The target is HsaB, the reductase subunit of a bacterial flavin-dependent monooxygenase.

Target sequence: MMSRVEPMTETPEIPEGMNPNAAETWPSAELIESFLGDSRYDLHLGPGNDVTVAADDPEALAAARRFRDVLSQFGSGVTVVTTMSGGEPVGMTCQSFSSVSLDPPLVLFVPAKSSRAWPLIQRAGRFCVNVLGGDQAELSNQMASRGADKFAGVDWEASPHTGSPVLAGTLAHIDCAIHAVHEAGDHYVVIGRALDLQVGDEPGDPLLFFRGQYRTTATD

Starting minibinder: GLEEMREQFKEILREAVEKGVLKEEEREDLLLALGYYAIFVLHQNKELTPEVIEKMRRHFRYILREYGIEDPEDIERIVNELVEAVEEERRAQQ

This is the structural model for those sequences.
């Protein structure tokens, strides 16, 4: 972990990207909070969302299936994006993750518009990307499932910079402020400004997702 | 304000649960997804042109289907009510 010193009673210094109002292209955390109010809500993280078209259009349905089939040939790592929102840990499994830029250091993830977690992450303005190891498929499923106990039995520590959950056993984590949010069809593209990056002490093999199944790498 | 739109969205979804169209355990999550998107649309667009409204309708339909609402008549009824609530909020802002 970093050797950076944090104030005992204050949040870490936050780069420009932590302020979701820096660009006027997406709603502020204050607007989201105004809509959410003080109502309690039950956080449910479902599996990834399929591209959806009108059910009564066979050609559109076939095109969507072909799109998914072709894209499934692109193997990916698996991440869990986490934050603290309203005093509670929030997490979502996410396969649509990528690096974006070195200077400034930017990454992205792509939550569906149906996502239950994304509005809460937006409210927080910050998140941590946890890169899963090959033995963490069950954690992936847990964070993708519906249920009130997403974090039951999950070991995590607050990240030094944003306070977001860093999940135990992950290969790496990337602590981020929201830099930008863009609409992209039935998804949002969320750009994160990396505030801190760490590789785990003994990183193992990656958790991969390929053709709808979890995989990992072969032993050398 | 946004509080009034929230209450309209909540009433729309409450009725969907009462009619057996929406599962009770999904009501709050659906509210969050629809509400966030509606706020995003209002923030990103100064005017609700016909093109913006049609896009909003498509994506409301998408979100509803993801929550298991598949009957086209139920979908269109709920979408119409959601769009009307969003249009009322825009008018109140002007």
């Amino acid at each position: 972990m970093m050797s950076r010193v944090e104030p005992m009673t204050e949040t870490p210094e936050i780069p420009e990207g932590m302020n979701p109002n820096a660009a006027e292209t997406w709603p502020s955390a204050e607007l989201i909070e105004s809509f959410l109010g003080d109502s309690r809500y039950d956080l449910h993280l479902g599996p990834g969302n399929d591209v959806t078209v009108a059910a009564d259009d066979p050609e559109a349905l076939a095109a969507a299936r072909r799109f998914r089939d072709v894209l499934s040939q692109f193997g990916s790592g698996v991440t869990v994006v986490t934050t603290m929102s309203g005093g509670e840990p929030v997490g979502m499994t996410c396969q649509s993750f990528s690096s974006v830029s070195l200077d400034p250091p930017l990454v992205l993830f792509v939550p569906a518009k149906s996502s239950r977690a994304w509005p809460l992450i937006q409210r927080a303005g910050r998140f941590c990307v946890n890169v899963l190891g090959g033995d963490q498929a069950e954690l992936s499923n847990q964070m993708a499932s519906r249920g009130a106990d997403k974090f039951a039995g999950v070991d995590w520590e607050a990240s030094p910079h944003t306070g977001s959950p860093v999940l135990a056993g992950t290969l790496a984590h990337i602590d981020c402020a929201i830099h930008a949010v863009h609409e992209a069809g039935d998804h949002y593209v969320v750009i994160g400004r990396a505030l801190d990056l760490q590789v785990g002490d003994e990183p193992g093999d990656p958790l991969l997702f390929f053709r709808g199944q979890y995989r990992t790498t072969a032993t050398d | 304000g946004l509080e009034e739109m929230r209450e309209q969205f909540k009433e729309i979804l409450r009725e969907a649960v009462e009619k057996g169209v929406l599962k009770e355990e999904e009501r709050e999550d659906l509210l969050l997804a629809l509400g966030y998107y509606a706020i995003f649309v209002l923030h990103q667009n100064k005017e609700l042109t016909p093109e913006v409204i049609e896009k909003m309708r498509r994506h409301f339909r998408y979100i509803l289907r993801e929550y298991g609402i598949e009957d086209p008549e139920d979908i269109e009824r709920i979408v119409n009510e959601l769009v009307e609530a969003v249009e009322e909020e825009r008018r109140a802002q002007q």

All structures here are predicted, and each effect rests on a computed interface score rather than a measurement.

## Positions 25, 36 and 59

What happens when the starting binder changes E to S at position 25, Y to M at 36 and H to F at 59? The variant is inferior by the score, so the starting design remains the template, the best design so far.

The model cannot place this variant reliably. Binder E25 only grazes the target, but Y36 nestles among target I32, W118, P119, Q122 and Y188 and hydrogen-bonds to W118, while H59 bonds to target K113 and the G185 backbone. Losing either polar ring could be costly.

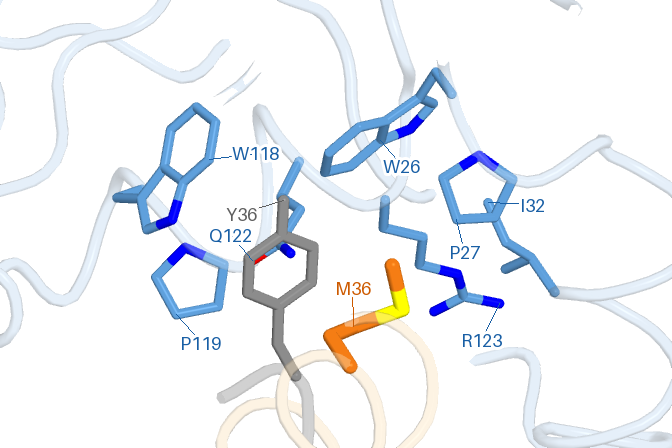
Y to M at binder position 36 near target W118, P119 and Q122, with the old side chain gray, the new one orange and target residues blue. Throughout, dashed lines are the polar contacts of just the one model drawn; only those that persist from model to model count as bonds in the text.

## Positions 2 and 67

How does L to E at position 2 fare alongside Y to K at 67? By the score, the pair is inferior, and the template stays.

Binder L2 lies against target L31, and Y67 rests on target S114 and hydrogen-bonds to its backbone. The variant has no dependable docking position, perhaps because charges replace two side chains that cover target surface.

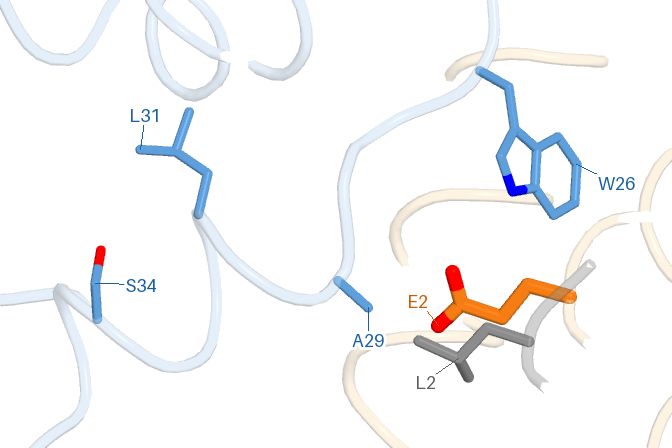
L to E at binder position 2, with target W26, A29, L31 and S34.

## Position 63

What does I to W at position 63, in the third helix, do? It gives an inferior score and is dropped.

Binder I63 fits against the target loop at K113 and S114. With W, the model finds no convincing arrangement, which suggests too little room for the large ring.

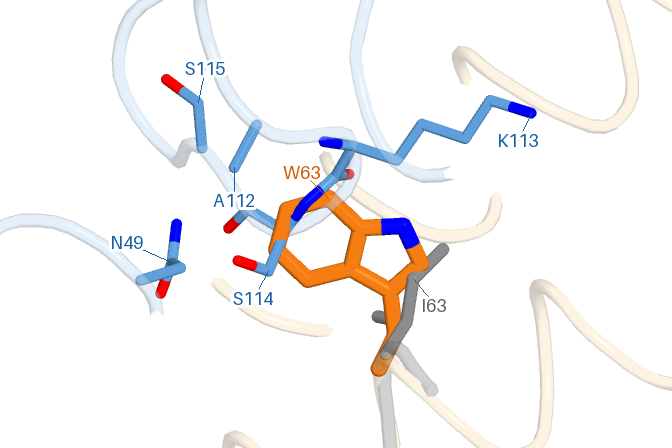
I to W at binder position 63, overlaid on the template's pose near target K113 and S114.

## Positions 28 and 29

What follows from E to N at position 28 and D to K at 29? The score marks this variant as inferior, leaving the template unchanged.

Binder E28 just brushes target R40, whereas D29 forms a salt bridge with target R116. The variant's placement is uncertain. A positive K facing R116 is the likelier cause, although the mutations are not separated.

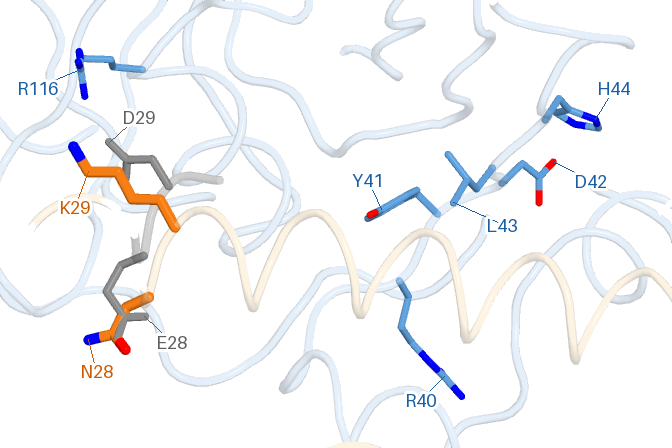
E to N at binder position 28 and D to K at 29, with target R40, Y41 and R116.

## Positions 6, 26 and 37

What comes of R to L at position 6, E to F at 26 and Y to F at 37? The result is inferior by the score, and none is kept.

Binder R6 hydrogen-bonds to the backbone of target F35, E26 pairs with target R146, and Y37 leans on target K113. Each mutation removes a polar group, and with no reliable complex predicted, the cost cannot be divided among them.

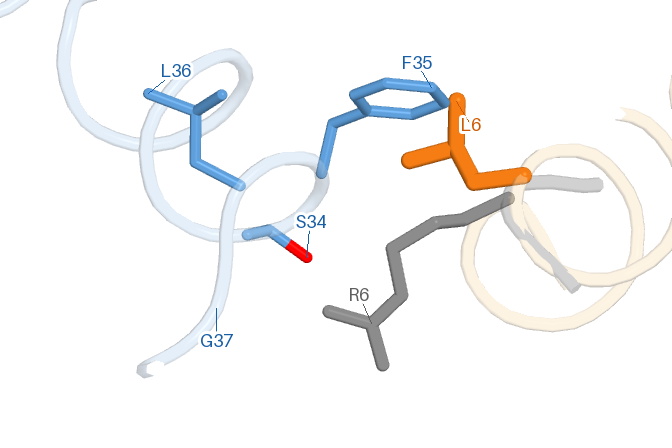
R to L at binder position 6, overlaid on the template's pose near target S34, F35 and L36.

## Positions 3 and 32

How do E to N at position 3 and L to V at 32 compare? They are about level by the score, so the template stands.

Binder position 3 gives up only a glancing contact with target S34. Binder L32 touches target L36 and Y41, while V32 meets P119 instead, and binder Y67 gains contact with target R146. This hydrophobic site seems to tolerate a smaller side chain.

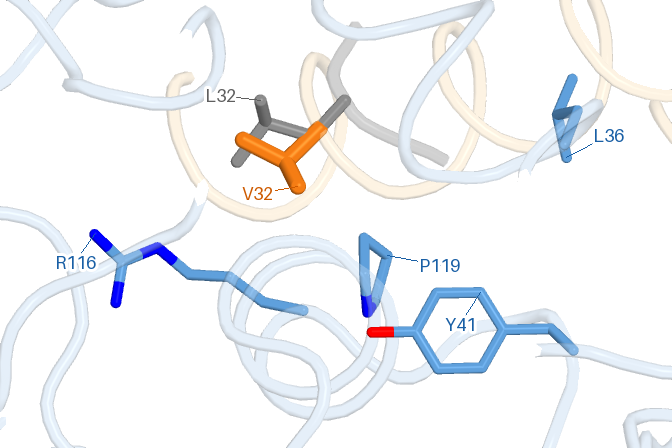
L to V at binder position 32, with target L36, Y41, R116 and P119.

## Position 43

What is the effect of H to P at position 43? The variant scores as inferior and is set aside.

Binder H43 lies against target W26 and P27 and hydrogen-bonds to the W26 backbone. Proline cannot donate that bond and may distort the second helix. Either could explain why the model no longer settles on a placement.

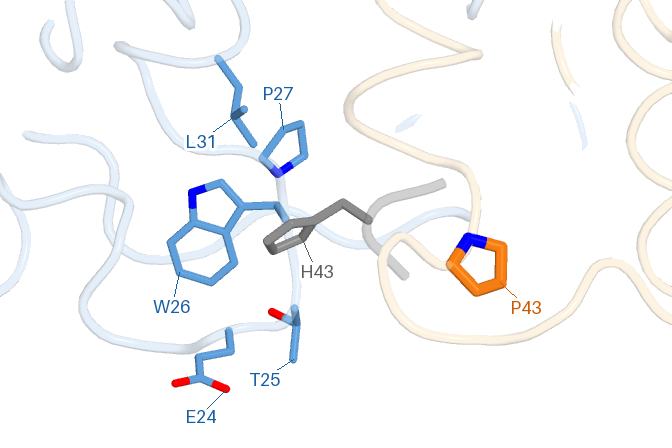
H to P at binder position 43, overlaid on the template's pose near target W26 and P27.

## Positions 29, 44 and 66

Where do D to K at position 29, Q to S at 44 and E to Y at 66 lead? They yield an inferior variant by the score, and the template holds.

Again the docking is uncertain, and again the salt bridge to target R116 is removed, which makes K29 a suspect. However, binder Q44 bonds to the target T25 backbone and E66 touches target N49 and S114, so those mutations may also matter.

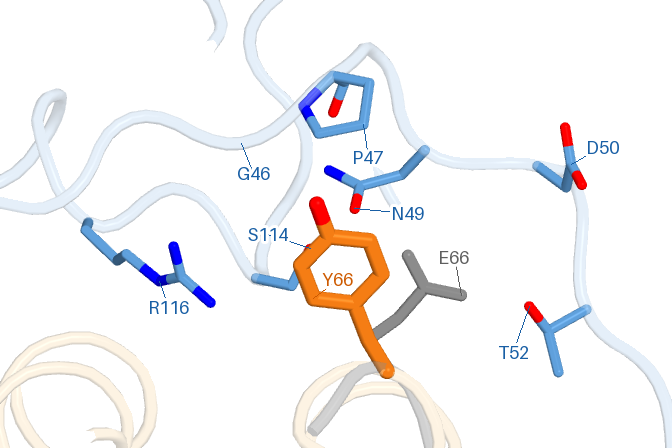
E to Y at binder position 66, overlaid on the template's pose near target N49 and S114.

## Positions 5, 40 and 69

What happens with M to F at position 5, F to V at 40 and I to V at 69? This variant is superior by the score and becomes the template.

Binder F5 meets target W26, whereas M5 touched F35. Binder V40 loses the contacts F40 made with target P27, V181, E183 and Y188, and position 69 has no lasting contact before or after. The new aromatic pairing may help, but the contacts do not clearly explain the gain.

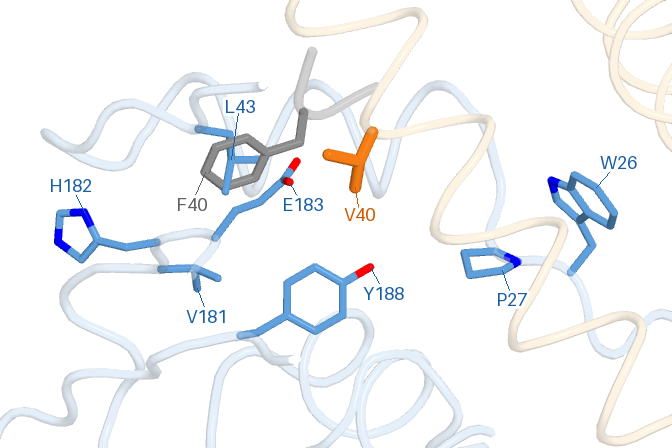
F to V at binder position 40, with target W26, P27, V181, E183 and Y188.

## Positions 2, 33, 39 and 44

How does the binder respond to L to F at position 2, A to V at 33, I to V at 39 and Q to V at 44? The score is superior, and all four carry forward.

The binder shifts on the target. F2 moves from target A29 to L31, and V33 adds target R116 to its S114 contact. V39 trades target W26 for L31 and F35 while keeping I32. V44, replacing a Q that skimmed target L43, rests on target W26 and makes a backbone-to-backbone hydrogen bond with A23.

Binder R6 also regains its bond to the target F35 backbone, and H43 reaches target L31. Better hydrophobic coverage plausibly helps, though no single mutation can be credited.

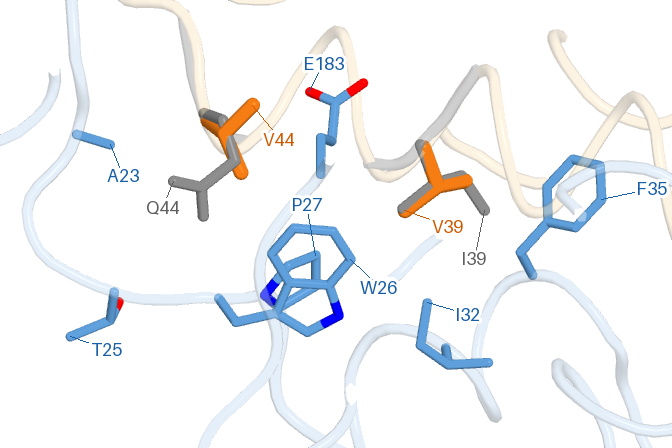
I to V at binder position 39 and Q to V at 44, with the old binder overlaid on the new pose near target A23, W26, I32 and F35.

## Positions 28 and 66

What do E to K at position 28 and E to Q at 66 bring? Together they are superior by the score, giving a new template.

Local contacts explain little: binder K28 only grazes target Y41, and Q66 touches target S114 as E66 did. Elsewhere, binder R6 and H43 gain hydrogen bonds to the backbones of target S34 and W26, respectively, so the benefit may be indirect.

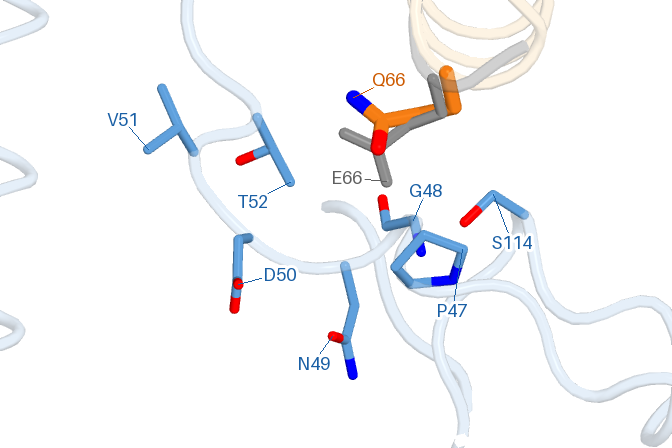
E to Q at binder position 66, with target N49, T52 and S114.

## Position 59

How does H to D at position 59 turn out? By the score it is superior, and the template adopts it.

Binder H59 hydrogen-bonds to target K113 and the G185 backbone. D59 gives up the G185 bond but forms a salt bridge with K113. That attraction apparently outweighs two like-charge approaches, binder D59 near target E183 and binder K55 near target K113.

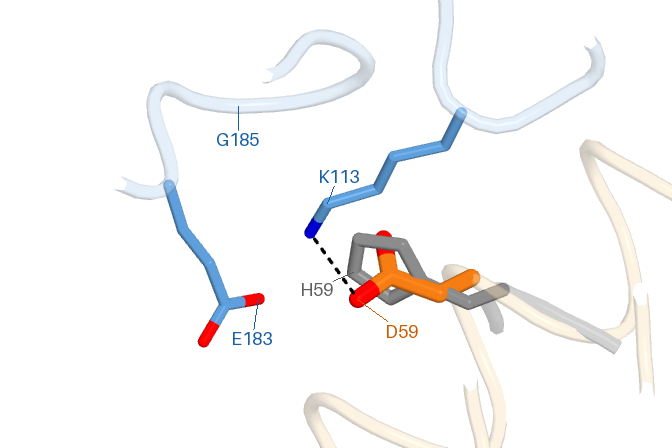
H to D at binder position 59, with target K113, E183 and G185.

## Positions 6, 29 and 67

What results from R to K at position 6, D to F at 29 and Y to L at 67? The variant is far inferior by the score, and the template is retained.

No trustworthy complex emerges. The mutations disturb three polar links at once: binder R6 to the target F35 backbone, D29 to target R116, and Y67 to the target S114 backbone. Their separate costs are unknown.

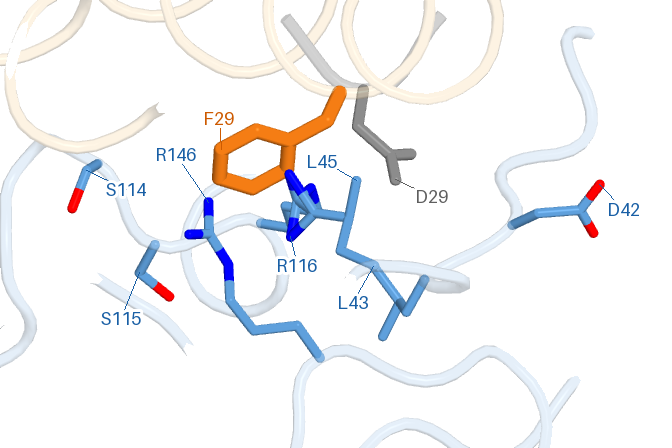
D to F at binder position 29, overlaid on the template's pose near target R116 and R146.

## Position 23

What does K to P at position 23 do? The score is essentially unchanged, and the mutation is not kept.

Neither side chain at this binder loop position stays in touch with the target, which probably explains the tolerance.

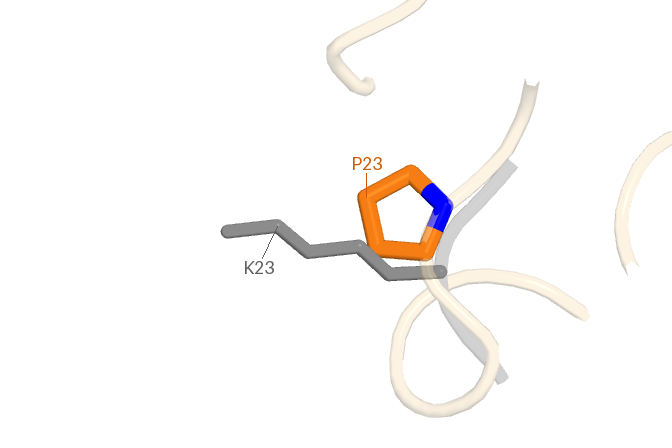
K to P at binder position 23, with no target residue close enough to draw.

## Positions 33 and 59

How do V to L at position 33 and D to H at 59 fare? The pair scores as far inferior, so the template stays.

Binder L33 still touches target S114 and R116, but H59 loses the salt bridge to target K113. Binder L32 also leaves target L120 and Y62 leaves target D186, while Y37 gains a hydrogen bond to target E183. The lost bridge probably contributes, and the larger L33 may nudge the interface.

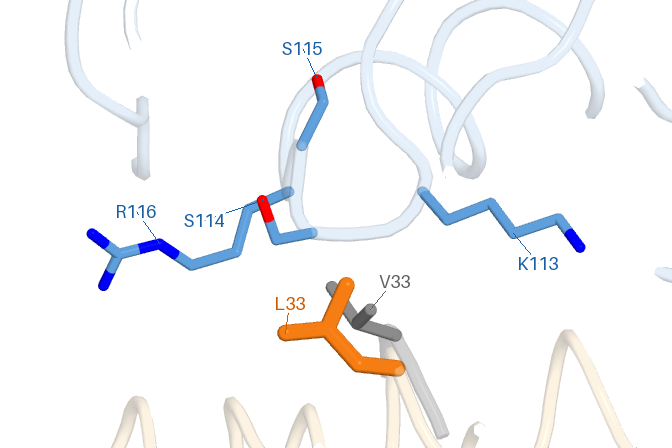
V to L at binder position 33, with target K113, S114, S115 and R116.

## Positions 33, 36, 43 and 44

What comes of V to D at position 33, Y to E at 36, H to W at 43 and V to K at 44? By the score, this variant is far inferior and is discarded.

The model cannot dock it with confidence. Charges replace binder V33 beside target S114 and R116, V44 against target W26, and Y36, which now hydrogen-bonds to target W26, W118 and Q122. H43, bonded to the target W26 backbone, gives way to a bulkier ring. Any of these could disrupt the fit.

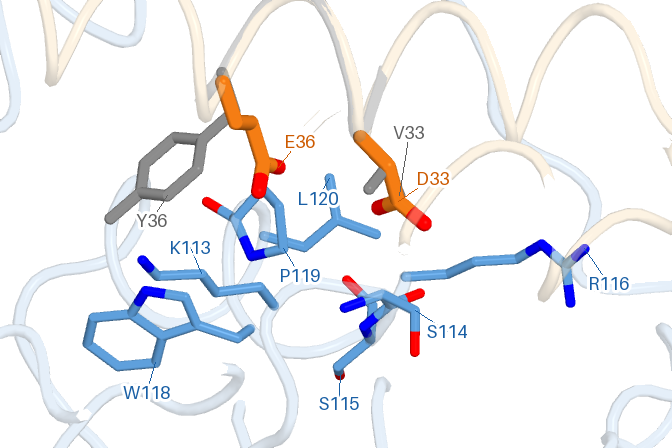
V to D at binder position 33 and Y to E at 36, overlaid on the template's pose near target S114, R116, W118 and P119.

## What the target favors

The best design is the template that adopted H to D at position 59. It is far superior to the start by the score, with a confidently predicted interface.

Final sequence: GFEEFREQFKEILREAVEKGVLKEEERKDLLLVLGYYAVVVLHVNKELTPEVIEKMRRDFRYILRQYGVEDPEDIERIVNELVEAVEEERRAQQ

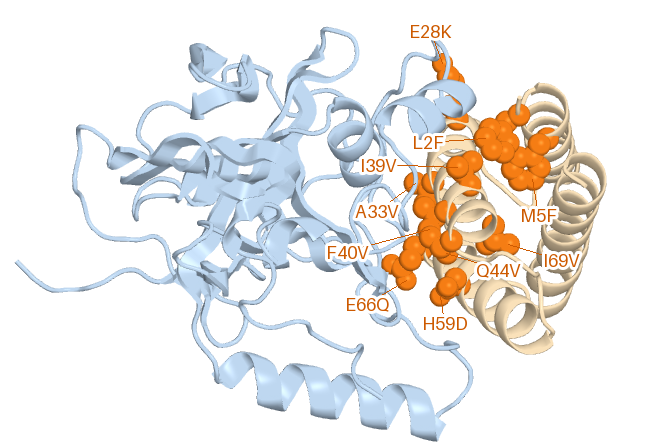
The final complex, with the target pale blue, the binder pale orange and side chains that differ from the start as orange spheres.

The predictions favor hydrophobic cover for target W26, P27, L31 and F35, supplied by aromatic binder F2 and F5 and compact V39, V40 and V44. Binder Y36 fills the site around target W118, P119 and Q122, offering both a ring and hydrogen bonds, with L32 alongside. Binder R6, H43 and Y67 bond to the target backbone at F35, W26 and S114, respectively.

At the target's K113 to R116 loop, the predictions favor acidic binder residues, D59 facing K113 and D29 facing R116, and modest side chains such as V33 and I63. Binder K55 pairs with target E183.

The clearest things to avoid, each tested alone, are W at binder position 63 and P at 43. Variants that replace D29, Y36, R6 or Y67 also score as inferior, though always with other mutations present, so the predictions more tentatively favor preserving those residues.